# Nanobody variants against a plant glutaminyl-peptide cyclotransferase

The target is glutaminyl-peptide cyclotransferase from Mesangiospermae.

Target sequence: MQFEKFTHQMKDGWGLATDENVLFGSDGTSTLYLINHQNFKVIGKHIVTYNGREVNNLNELEYINGEVWANVWQTDCIARISPKDGTLLGWVLLQNLRENLVRAGNNGIDVLNGIAWDCAKKRIFVTGKHWPKLYEIKLHQVNQTVKSGVIEQLCLRELAIFTKS

Starting nanobody, numbered sequentially along the chain: QVQLVETGGGLVQPGGSLRLSCTASGFDFEYFSMHWVRQAPGKGLEWLSSINSGDGLASYADSVKGRFTISRDNAKNTLYLQMNSLQPDDTAVYFCARGLLVGNRVPNGYWGQGTQVTVSS

In silico complex, binder last:
């Protein structure tokens, strides 16, 4: 039996990250899993919430400066999460990146997904499924200010009970 | 509760024009990209146009580029589609939608009830 490890597939593996002692995992729910990196047993779980609502659809993860950054699937939002207790520390809103790609004629692109951290050079990169571009973002760009209540609308998608046509 | 209401559909002759409106309520309209989609009889959904939230810039499907113009008025929470040079194969129910455009679909988006456009002699 041949066994292969792919580092890039771990980043692409739908919500794995590490601080070199703990693996962090996501499964498309609001749970951030803490996993022992040697025996792969779950050693902790955090339900991630924002303003009393669960942050569902946690997807791609990356560990950046003591924080777990998570794509929220089918949004243009990245959640910044404390690995200690699952507290939501802030948001990165990347709506303009995706919108600009669509406007440029890239109508076949999929969701924002993919976060990379170059620790040596302190550089953050983002991309998405079928995106023709990789973007570097800077830390000052992660401190966007929006009207109260808009984060919930953009990132926590209203459920079917609020859908009317 | 998110609500989208399309109006302005109707019967027109080939070569005619219509302007569709979509009135939005229940959310902060200015922060969302908006889309027009149509469904012809017996066919699937076809994406037509999108307009960005921030800069208001637009994109179009090849089938309508040059004939249709999307616009928005954030003060009135209203999305528009100006349709010119209409042809019989433009006959469809037209929907406005809020959500992410993924490929040529708006998965898990909020949709209006639609407005019927019929192009016929």

All structures and effects on binding described here are computed rather than measured.

## CDR1 and the tip of CDR3

Mutant 1 carries Asp28Phe in CDR1, where the aspartate forms a salt bridge with target Lys147, rests against Val150 and hydrogen-bonds to Gln153. Predicted binding is essentially unchanged, and the starting design remains the incumbent. The phenylalanine lies along target Lys147, Gly149, Val150 and Gln153 and keeps the backbone bond to Gln153, while binder Glu30 takes over the salt bridge. These gains may offset the lost polar contacts.

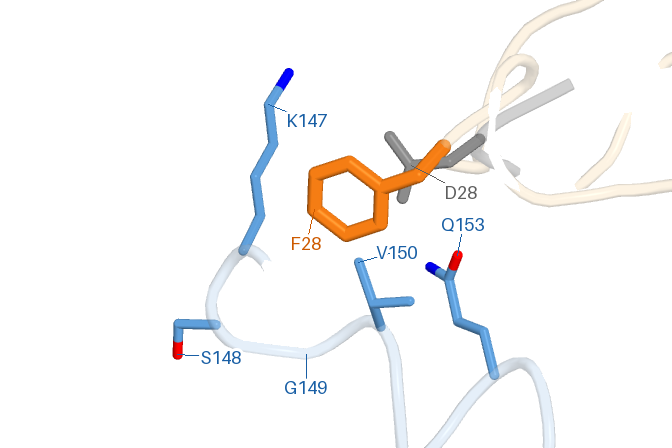
Asp28Phe beside target Lys147, Val150 and Gln153, with the old side chain in gray, the new one in orange and target residues in blue. In every panel, a dashed line is a polar contact in that particular model; the description keeps to bonds found in a majority of the models.

Mutant 2 introduces Val102Ile at a CDR3 position that touches target Asp110. Computed binding goes up sharply, making this the incumbent. The isoleucine reaches target Val111 as well, and binder Leu100 and Leu101 gain contacts with target Asp76 and Asn107, respectively. The extra carbon probably fills space beside Val111 and helps seat the loop.

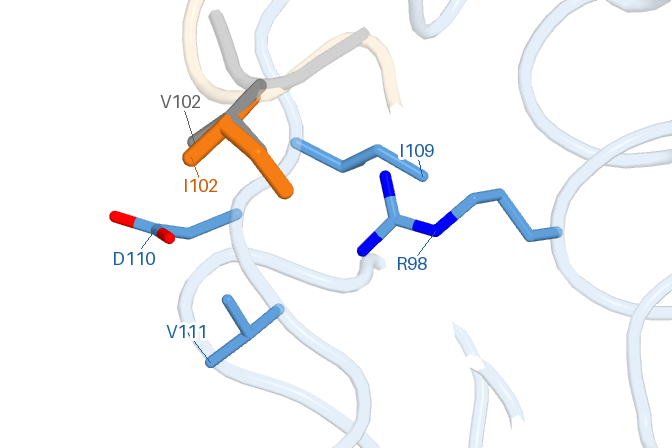
Val102Ile with target Arg98, Ile109, Asp110 and Val111.

In mutant 3, Phe32Trp enlarges a CDR1 ring that sits against Gln153 and Leu154 on a target helix. The change is predicted to weaken binding greatly and is dropped. Tryptophan retains both neighbors and hydrogen-bonds to Gln153, but the nanobody shifts and its Tyr31 loses contact with target Val146. The indole seems too large to fit without moving the binder.

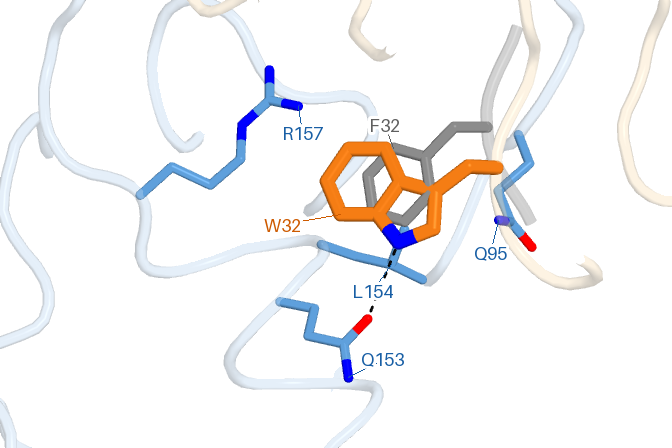
Phe32Trp among target Gln95, Gln153, Leu154 and Arg157.

## CDR2 and the CDR3 backbone pairing

Mutant 4, Asn52Arg/Ile102Arg, replaces a CDR2 residue touching target Glu99 and the isoleucine against target Asp110 and Val111. The modelled interface deteriorates severely, so the incumbent stands. The nanobody cannot be placed reliably, leaving no contacts to interpret. Despite the nearby acidic residues, long charged side chains may not fit at one or both sites.

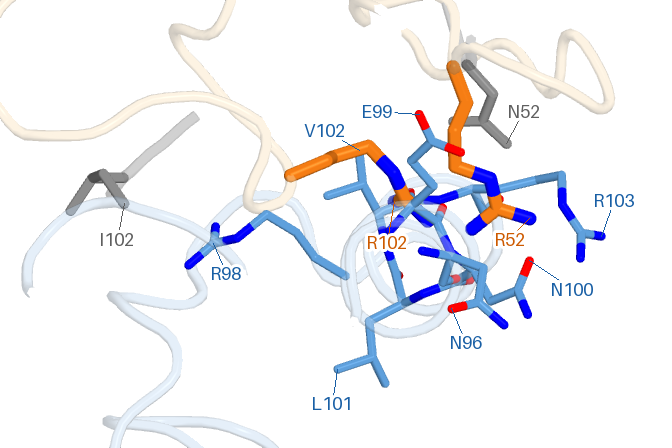
Asn52Arg/Ile102Arg laid onto the incumbent's pose, near target Arg98, Glu99, Val102 and Arg103.

Mutant 5 is Asp28Phe/Asn104Gly. The aspartate contacts target Lys147, Val150 and Gln153, while the CDR3 asparagine leans on target Asn107 and shares a main-chain hydrogen bond with it. This design is predicted to bind better and becomes the incumbent. Binder Phe28 and Glu30 behave as in mutant 1, Gly104 keeps the main-chain bond, and Ser53 gains a hydrogen bond to target Gln95. Because Asp28Phe alone is neutral in the starting design, the glycine is the likelier contributor, perhaps by easing the loop's turn, although it is not tested alone.

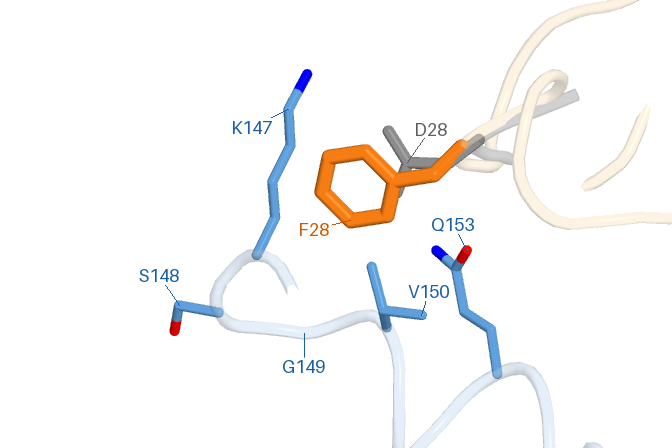
Asp28Phe against the target segment from Lys147 to Val150, and Gln153.

Mutant 6 alters CDR2 through Asn52His/Ser53Tyr/Ser59Asp. In the incumbent, Asn52 touches target Glu99, Ser53 hydrogen-bonds to target Gln95 and Glu99, and Ser59 grazes target Val102 and Arg103. The combination is computed to be highly unfavorable and is not kept. All the new side chains contact the target, and binder Asp55 gains a salt bridge to target Arg103, but the hydrogen bonds from position 53 disappear. That loss is a plausible cause, though the changes cannot be separated.

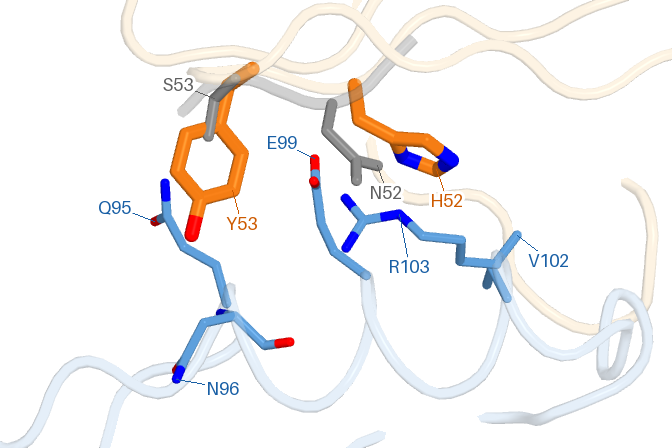
Ser53Tyr and Asn52His facing target Gln95, Glu99 and Arg103.

Mutant 7 combines Asn52Gly/Ile102Leu/Gly103Leu. Beforehand, the asparagine touches target Glu99, the isoleucine rests on target Asp110, and the glycine pairs its backbone with that of target Ile109. The modelled interface improves, and all three changes pass into the incumbent. Leu102 contacts target Asp110 and Val111, Leu103 keeps the backbone pairing while reaching target Asp110 and His130, and Gly52 scarcely meets Glu99. Fuller CDR3 packing may explain the gain, which comes even as binder Arg98 nears the like-charged target Arg157, but no single change can be credited.

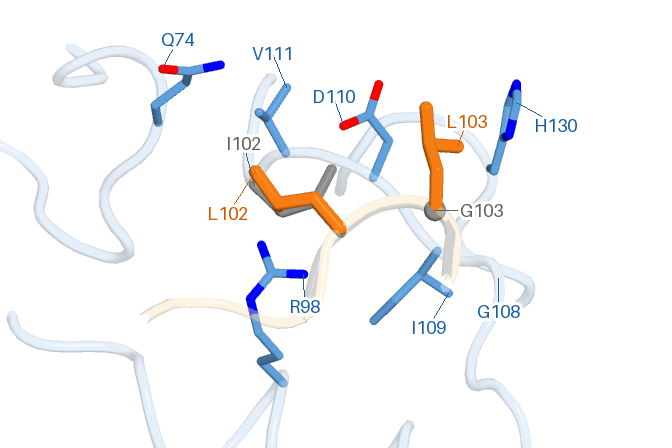
Gly103Leu and Ile102Leu with target Ile109, Asp110, Val111 and His130.

Mutant 8 makes the change Gly104Tyr where the binder's main chain bonds to that of target Asn107. Computed binding falls steeply, and the glycine stays. No dependable bound arrangement emerges. The turn may need glycine's flexibility, or may lack room for a ring.

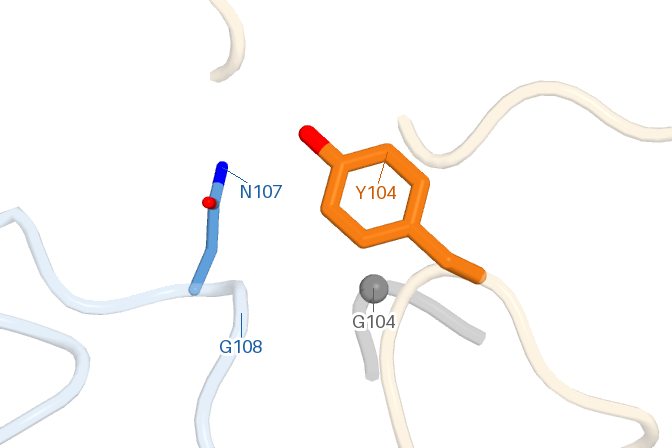
Gly104Tyr superimposed on the incumbent's pose, beside target Asn107 and Gly108.

In mutant 9, Leu103Tyr replaces the leucine that lies against target Asp110 and His130 and bonds to the Ile109 backbone. It is predicted to bind much worse and is set aside. The tyrosine keeps only the Asp110 contact, suggesting that accommodating the ring pulls the main chains apart.

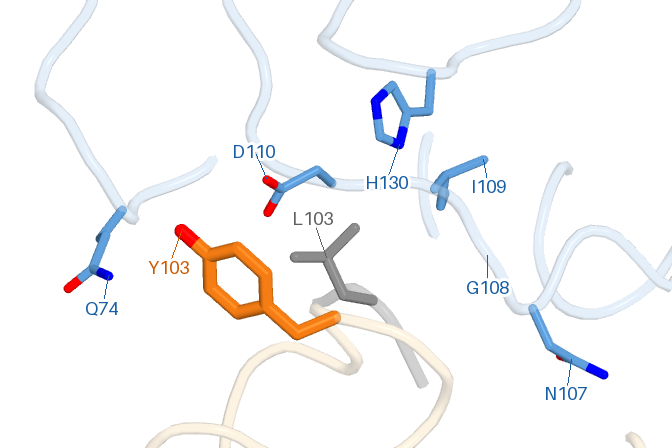
Leu103Tyr near target Ile109, Asp110 and His130.

Mutant 10, Ser33Thr/Leu103Ile, changes the same leucine together with a CDR1 serine that hydrogen-bonds to target Glu99. The pair is predicted to weaken binding markedly, and neither change is retained. Thr33 bonds to target Gln95 as well as Glu99, but Ile103 loses the Ile109 bond and the His130 contact. Binder Leu101 and Leu102 also let go of target Asn107 and Asp110, respectively. Branching next to the backbone at position 103 may distort the loop, though the threonine could contribute.

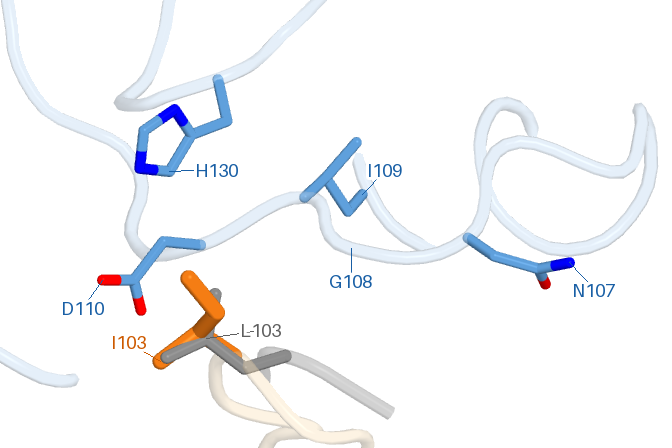
Leu103Ile alongside target Asn107, Ile109, Asp110 and His130.

## CDR1 and the flanks of CDR3

Mutant 11 carries Phe28Asn/Val106Ile/Pro107Asn. The phenylalanine covers target Lys147, Gly149, Val150 and Gln153, the valine has no consistent partner, and the proline touches target Phe162. Computed binding goes down, leaving the incumbent in place. Asn28 adds a side-chain hydrogen bond to Gln153 but stays packed only against Val150. Binder Asn107 gives up Phe162, and Ile106 still makes no lasting contact. Reduced packing at either position 28 or 107 could account for the decline.

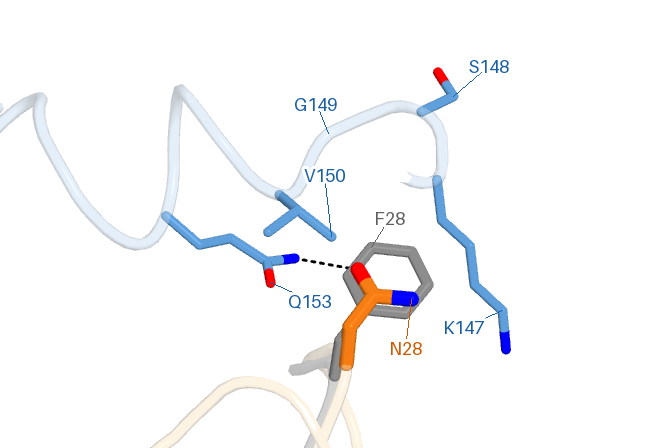
Phe28Asn with target Lys147, Gly149, Val150 and Gln153.

Mutant 12, Phe32Val/Gly104His, exchanges the ring against target Gln153 and Leu154 and the glycine paired with target Asn107. The result is computed to be strongly unfavorable and is discarded. The binder's placement becomes uncertain, so contacts offer no explanation. Valine may be too short to reach the helix, and histidine may be as awkward as tyrosine at position 104.

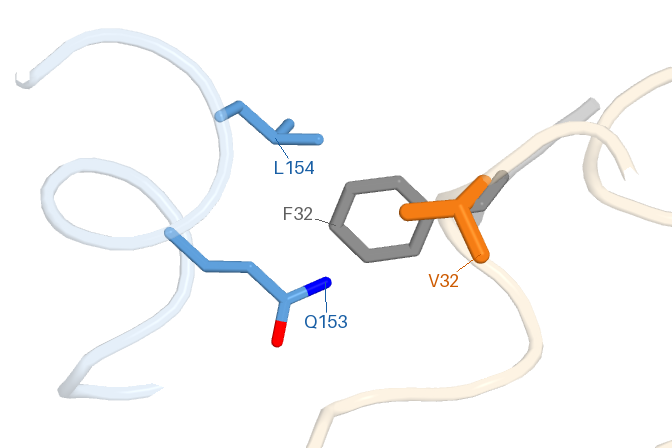
Phe32Val opposite target Gln153 and Leu154.

Mutant 13 applies Phe28His to the ring spanning target Lys147, Gly149, Val150 and Gln153. Predicted binding holds about level, and the incumbent keeps its phenylalanine. Histidine contacts Lys147 and Val150, preserves the backbone bond to Gln153 and adds a hydrogen bond to the main chain of target Ser148. This site apparently lets polar contacts replace some packing.

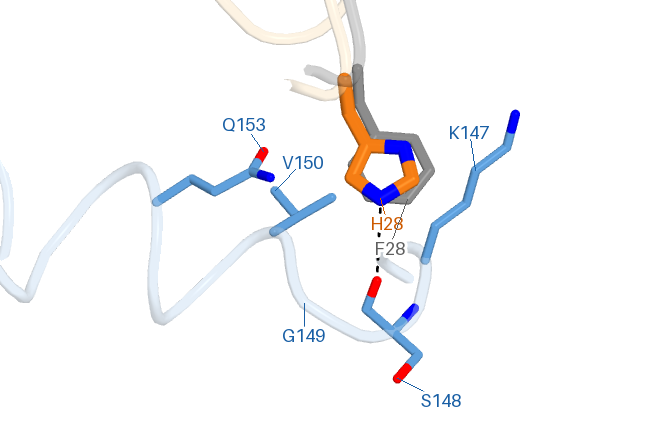
Phe28His next to target Lys147, Ser148, Val150 and Gln153.

In mutant 14, Ser33Lys replaces the serine bonded to target Glu99. The modelled interface deteriorates drastically, and the change is rejected. The complex has no well-defined arrangement. Although lysine complements glutamate in charge, it is probably too long for a site where a serine already reaches the target.

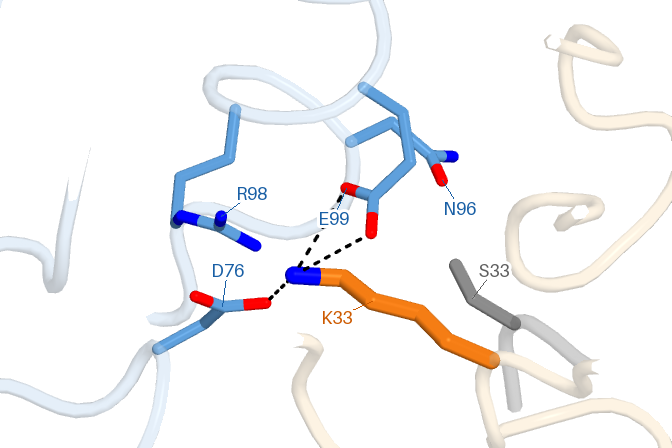
Ser33Lys with target Asp76, Asn96, Arg98 and Glu99.

Mutant 15 is Leu101Val/Leu103Tyr. Leu101 touches target Val102 and Asn107 and bonds through its backbone to target Arg98, while Leu103 engages target Ile109, Asp110 and His130. The design is predicted to bind far worse and is not adopted. Val101 keeps only its backbone bond. Tyr103 hydrogen-bonds to Asp110 and His130 but again loses the Ile109 pairing, and binder Ser53 loses its side-chain bonds. Given mutant 9, the tyrosine could suffice to explain the drop, so the valine's own effect is unclear.

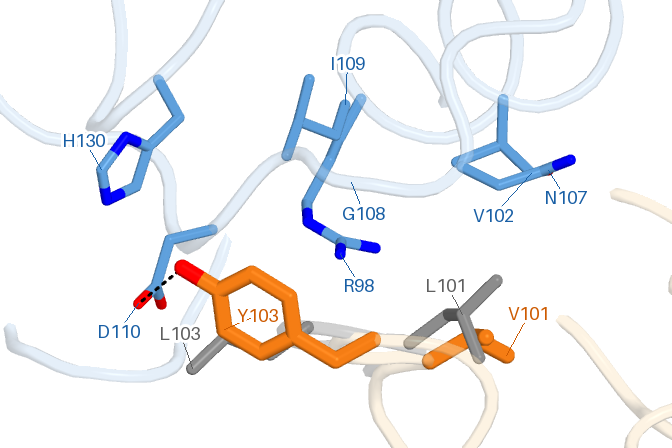
Leu103Tyr and Leu101Val among target Arg98, Val102, Asn107, Ile109, Asp110 and His130.

## The interface as a whole

The best design is mutant 7, which differs from the start by Asp28Phe/Asn52Gly/Val102Leu/Gly103Leu/Asn104Gly. It is predicted to bind far better than the start, with a confidently modelled interface.

Its sequence: QVQLVETGGGLVQPGGSLRLSCTASGFFFEYFSMHWVRQAPGKGLEWLSSIGSGDGLASYADSVKGRFTISRDNAKNTLYLQMNSLQPDDTAVYFCARGLLLLGRVPNGYWGQGTQVTVSS

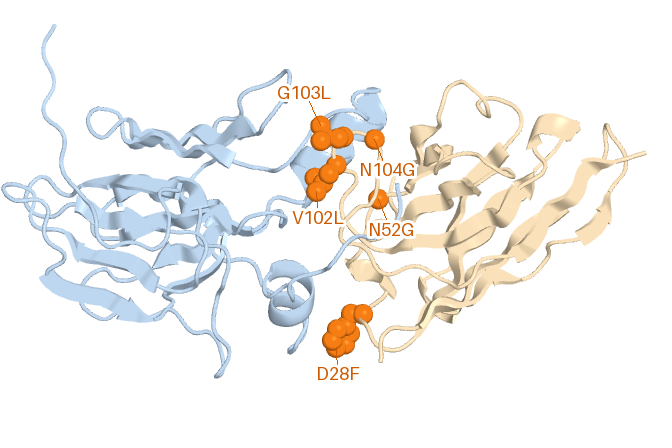
The final complex, with the target in pale blue, the binder in pale orange and side chains that differ from the start as orange spheres.

The predictions favor a CDR3 whose backbone at positions 103 and 104 pairs with target Ile109 and Asn107, supported by aliphatic side chains from 100 to 103. Isoleucine or leucine suits position 102, leucine suits 103, and glycine suits 104. Designs with tyrosine or isoleucine at 103, or a ring at 104, are all predicted to bind much worse.

Facing target Gln95 and Glu99, the models favor small hydrogen-bonding serines at binder positions 33 and 53, and accept glycine at 52. Against target Gln153 and Leu154, phenylalanine is the preferred residue tried at position 32. Position 28 is more permissive, with aspartate, phenylalanine and histidine faring similarly.

The predictions argue against adding lysine or arginine merely because an acidic target residue is near, and against gaining side-chain hydrogen bonds at the cost of backbone pairing or overall fit.